# Fitting a nanobody to a DUF6514 protein

How does a binder cover exposed aromatic rings without burying nearby charges unpaired? That is the problem posed by this site on a DUF6514 family protein from Eubacteriales, where greasy and acidic side chains share a patch of loops, strands and helices.

Target: MIRYRAEKRTFQAENATPYESYCLSCERNGTLILQIADLSFSGPSVEQLAEQCNRLGLSPLHLRDVAEDFLAQGLSDGTPL

Starting nanobody: QVQLQESGGGLVQAGGSLRLSCAASGSDFSRLIFGWYRQAPGKLRELVAAIDHQGHTPYADSVKGRFTISRDNAKNTVYLQMNSLKAEDTAVYYCNARPTLSLLREHYWGQGTQVTVSS

Numbering runs sequentially along each chain, with no antibody scheme, and every mutation is in the nanobody. All structures and outcomes here are computational predictions, judged at the binding interface, rather than measurements.

## L101V

L101 in CDR3 rests against target I36, A67, E68 and L71, and its backbone hydrogen-bonds to R64. With L101V in place, predicted binding stays about level. Valine loses I36 and A67 but keeps the rest and leans on R64, which may be enough. Leucine stays.

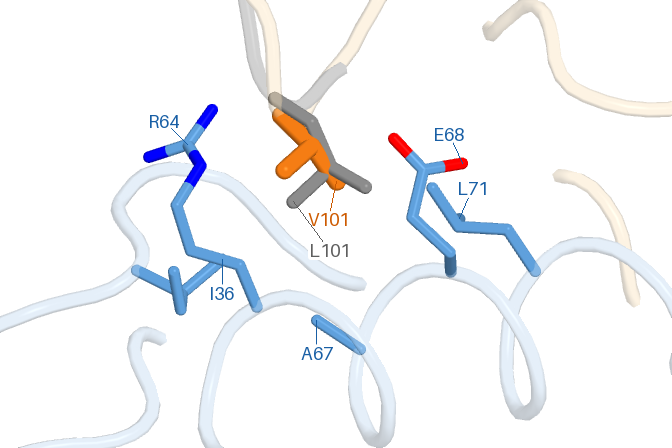
L101V beside target I36, R64, A67, E68 and L71, with the old side chain gray, the new one orange and the target's residues blue. Throughout, dashed lines are the polar contacts of just the one model drawn; only those that persist from model to model count as bonds in the text.

## D52Y

D52 in CDR2 hydrogen-bonds to target S40 and the backbone of F41. The D52Y variant is predicted to bind far more weakly than the best design so far, and finds no reliable pose. A bulky ring probably cannot reproduce the close polar fit of aspartate.

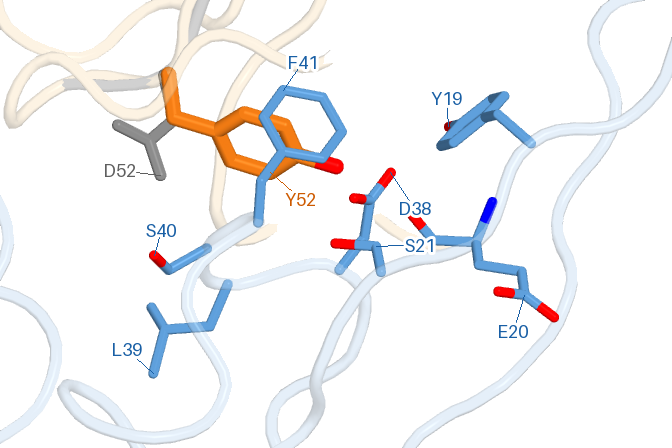
D52Y laid onto the earlier design's pose, near target S40 and F41.

## I51A

I51 in CDR2 only grazes target F41. Shortening it gives a probably looser complex. Alanine grazes F41 too, so the contacts offer no explanation.

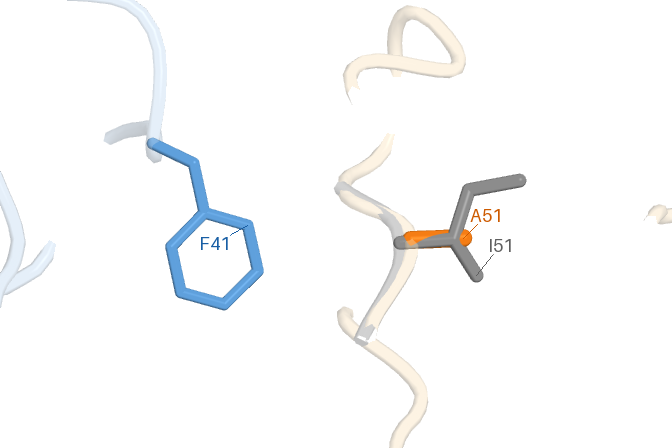
I51A near target F41.

## R98G

R98 in CDR3 forms a salt bridge with target D38 and hydrogen-bonds to Y19, lying against both. With R98G in place, predicted binding falls sharply. Glycine makes no lasting contact, and the loss of charge pairing and packing together likely explains the drop.

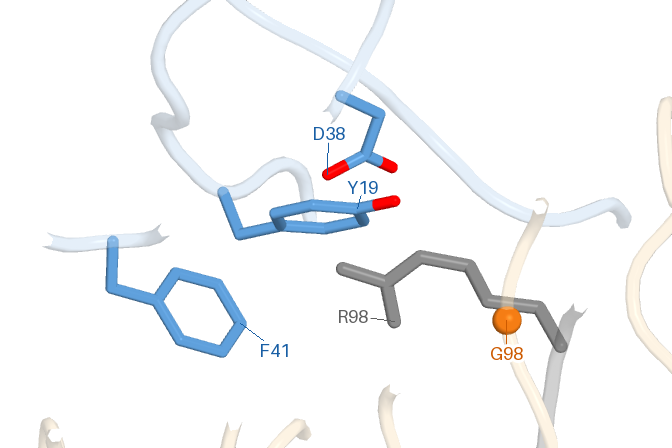
R98G with target Y19, D38 and F41.

## R31S+R98E

R31 in CDR1 pairs with target E68, as R98 does with D38. This variant's computed binding is weaker than that of the best design so far. S31 loses touch with the target, and E98 keeps the Y19 hydrogen bond but sets acid beside acid. The nanobody's R105 takes over the D38 salt bridge, perhaps softening the loss.

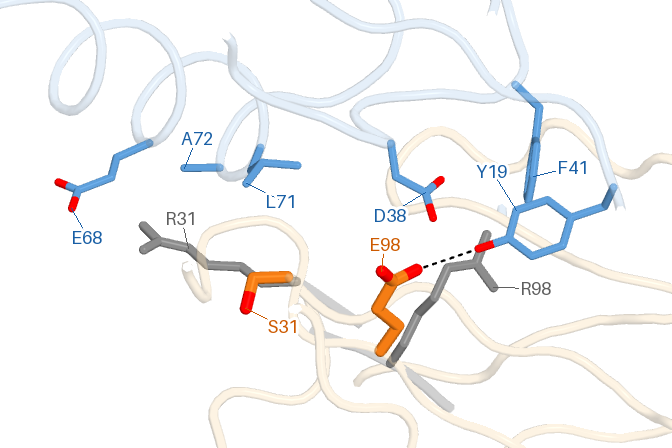
R31S+R98E with target Y19, D38 and E68.

## R31P+P58F

R31 again starts from its salt bridge to target E68, while P58 in CDR2 lies against F41. The pair probably loosens binding. P31 touches target L71 instead and F58 stays on F41, but the nanobody's Q54 loses its hydrogen bond to target S45. Either mutation could be responsible.

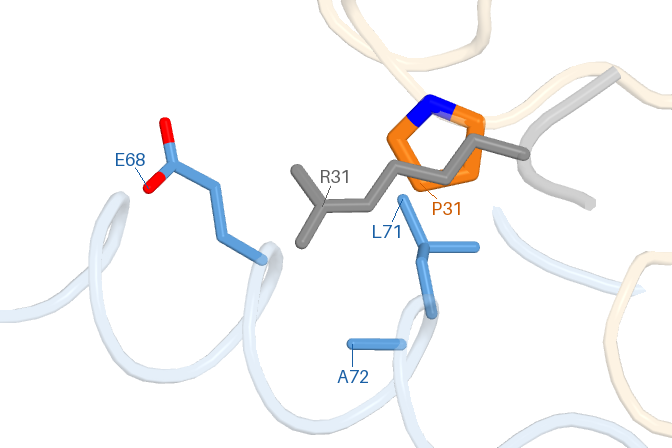
R31P with target E68, L71 and A72.

## A50F+R105Y+H107V

A50 in CDR2 touches target F41. In CDR3, R105 touches target A37 and sits near the like-charged R9, while H107 meets A13 and Y19. With all three mutations in place, predicted binding plunges, and no dependable pose emerges. Crowding at position 50 is plausible but untested on its own.

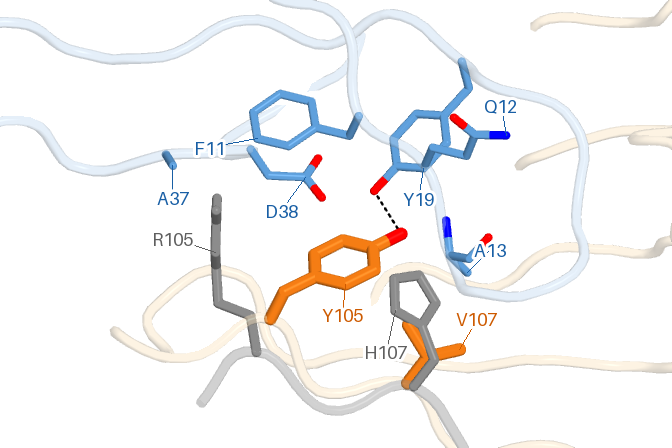
R105Y and H107V with target F11, A13, Y19 and A37.

## P58I

P58 contacts only target F41. The P58I variant is predicted to bind more strongly, and becomes the best design so far. Isoleucine reaches both Y19 and F41 on the target. Spanning the two rings with a branched hydrocarbon apparently outweighs lost contacts elsewhere, including that of the nanobody's H107 with Y19.

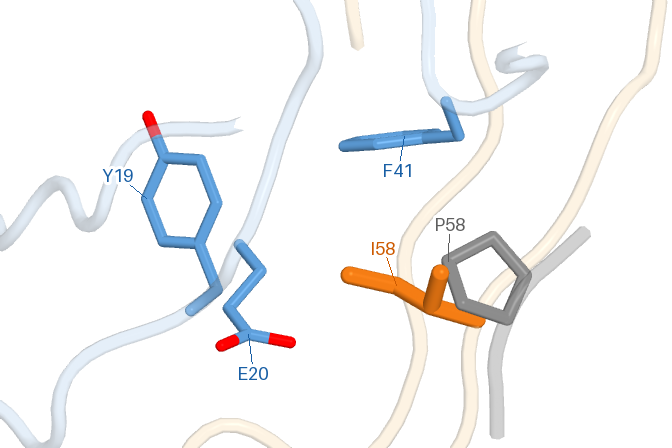
P58I with target Y19, E20 and F41.

## L104P+H107Y

In CDR3, L104 has no persistent contact, and H107 now touches only target A13. This design is probably tighter than the best so far, and both mutations carry forward. Y107 lies against target Q12, A13 and Y19 and hydrogen-bonds to Y19, a job suited to a ring with a polar tip. P104 makes no lasting contact but may shape the loop, so the credit cannot be divided.

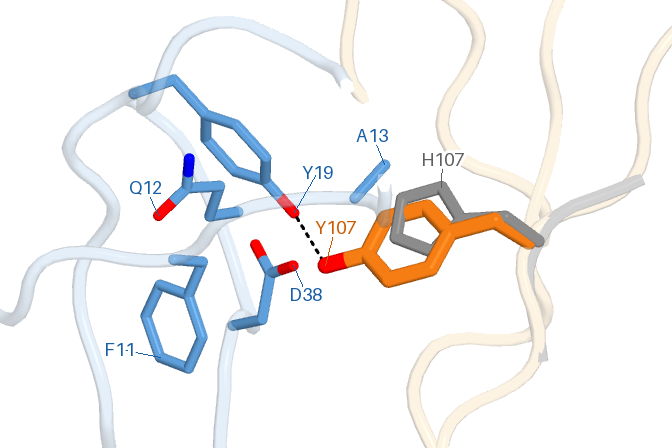
H107Y with target Q12, A13 and Y19.

## I51L

I51 still just brushes target F41. With I51L in place, predicted binding falls. The contact is unchanged, so again the interface gives no reason. Since alanine also fares worse, isoleucine's particular shape may support CDR2 from within.

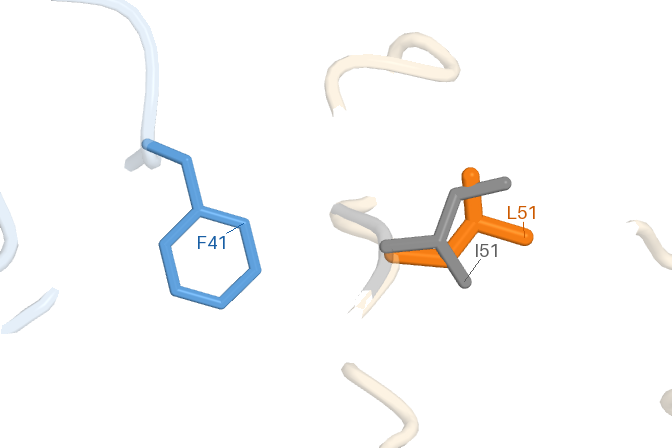
I51L near target F41.

## A50L+R105Q

A50 sits against target F41, and R105 now touches F11. Modelled binding for this variant is weaker than for the best design so far. L50 adds target Y19, but the nanobody's L47 loses it, and Q105 lets go of the target. The leucines may compete for one ring, though losing the arginine could matter as much.

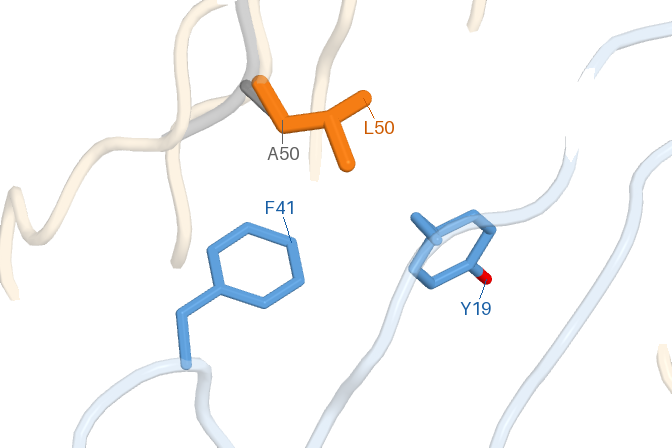
A50L with target Y19 and F41.

## D52Y+H53T

D52 holds target S40 and F41. Its neighbor H53 lies on target F70 and L71 and hydrogen-bonds to the backbones of F70 and L75. The prediction is a much looser complex with no trustworthy pose. D52Y alone behaved similarly in the starting design, so little can be concluded about threonine.

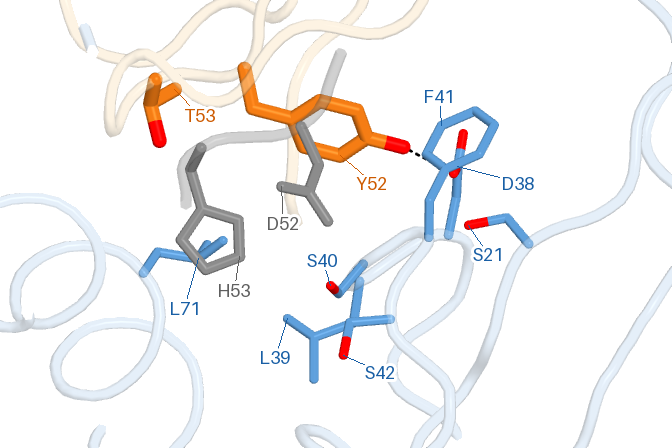
D52Y+H53T with target S40, F41 and L71.

## H53F+H56S+I58E

In CDR2, H53 engages target F70, L71 and L75, H56 touches S42, and I58 spans Y19 and F41. With these mutations in place, predicted binding drops steeply. F53 reaches target L39 and G74 but loses its hydrogen bonds, S56 hardly makes contact, and E58 gives up Y19. An acid beside the F41 ring looks costly, though all three may contribute.

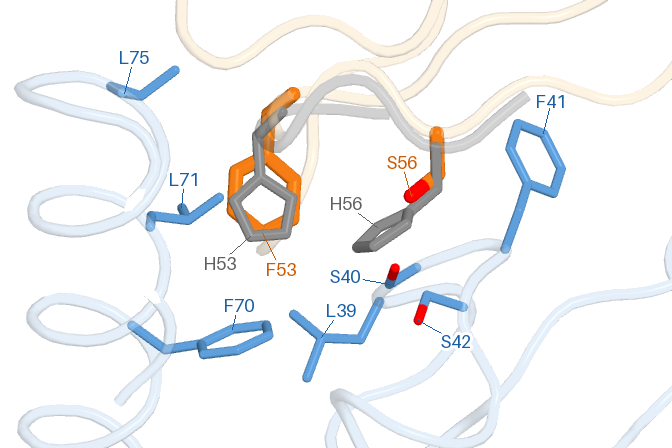
H53F and H56S with target S42, F70, L71 and L75.

## A50G+D52Y+T100D

A50 and D52 both meet target F41, while T100 in CDR3 rests on L39 and L71. This variant is expected to bind far more weakly than the best design so far, and its pose is uncertain. D52Y could account for that alone, although an aspartate among leucines may add to the cost.

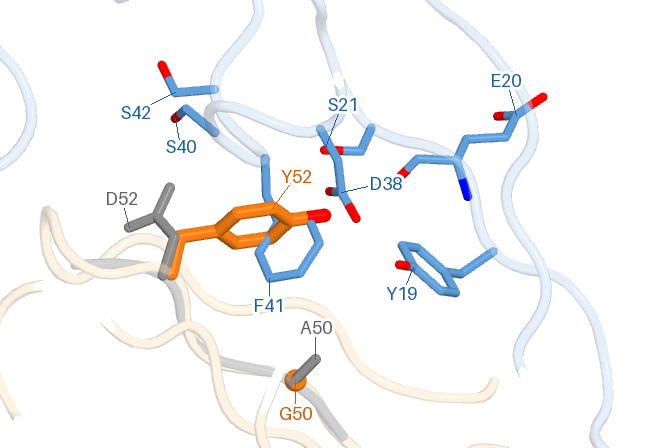
D52Y and A50G laid onto the earlier design's pose, near target Y19, S40 and F41.

## A50T+L101F

A50 touches target F41, and L101 nestles among I36, R64, A67, E68 and L71. The result is probably far looser, with no convincing pose. Both replacements add bulk and either might crowd the interface, where shrinking position 101 was tolerated.

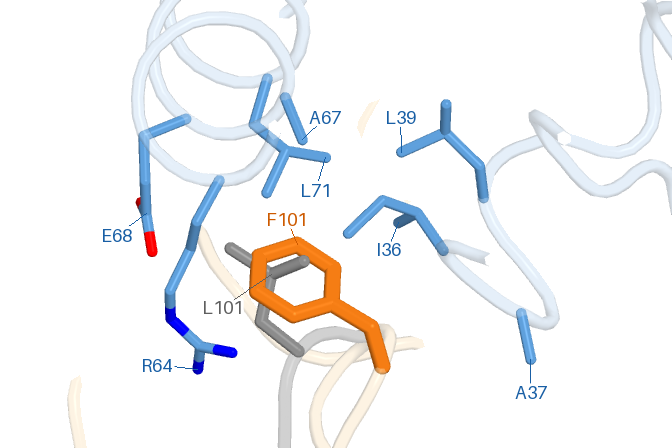
L101F with target I36, R64, A67, E68 and L71.

## F34L+H56N+T100P

F34 in CDR1 has no regular target contact, H56 touches target S42, and T100 meets L39 and L71. With these mutations in place, predicted binding rises, and all three are kept. L34 stays off the interface, N56 retains S42, and P100 retains L71. The nanobody's R98 gains a hydrogen bond to the backbone of target D38, and R105 adds a salt bridge to the same residue. Proline may set CDR3 up for this, but no variant isolates it.

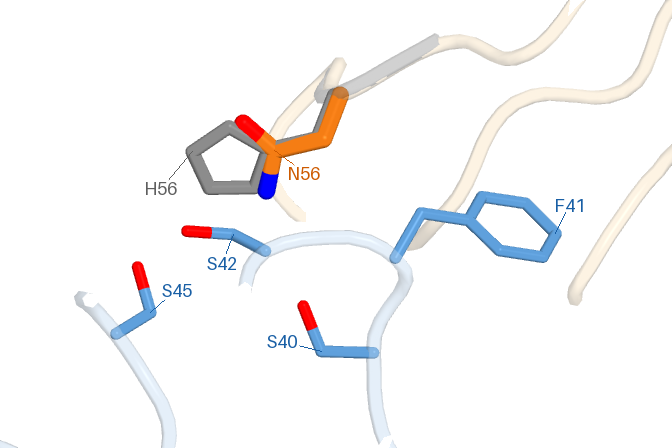
H56N with target S40, F41, S42 and S45.

## What this target wants

The best design overall carries F34L+H56N+P58I+T100P+L104P+H107Y. It is predicted to bind far better than the start, with a confidently modelled interface.

Final nanobody: QVQLQESGGGLVQAGGSLRLSCAASGSDFSRLILGWYRQAPGKLRELVAAIDHQGNTIYADSVKGRFTISRDNAKNTVYLQMNSLKAEDTAVYYCNARPPLSLPREYYWGQGTQVTVSS

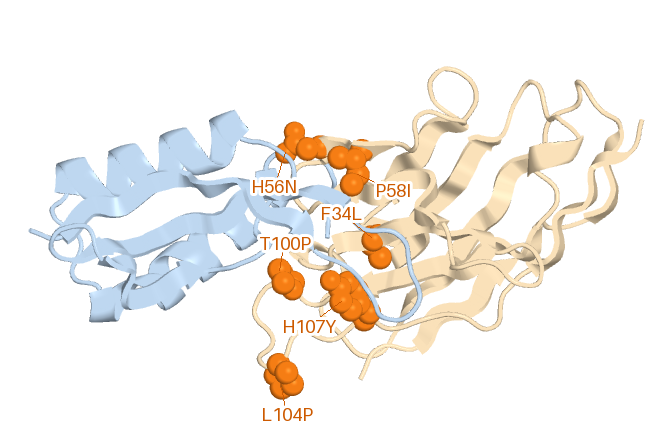
The final complex, with the target pale blue, the nanobody pale orange and side chains that differ from the start as orange spheres.

The predictions favor covering target Y19 and F41 with isoleucine at nanobody position 58, aspartate at 52 to hydrogen-bond with target S40 and F41, and arginine at 98 to pair with target D38. Position 101 suits leucine or valine against the target's helix, and 51 prefers isoleucine despite its slight contact.

Support is less direct for a small A50, a hydrogen-bonding H53, P100, R105 and Y107, since these positions changed only in combinations. Throughout, the nanobody's framework R45 and L47 provide backbone hydrogen bonds to the target loop at N15 and T17.

The clearest things to avoid are tyrosine at 52 and stripping the side chain from 98. Designs with acids at 58, 98 or 100, extra bulk at 50 or 101, or a replacement for R31 are also predicted to bind less well, though each carries other mutations that may share the blame.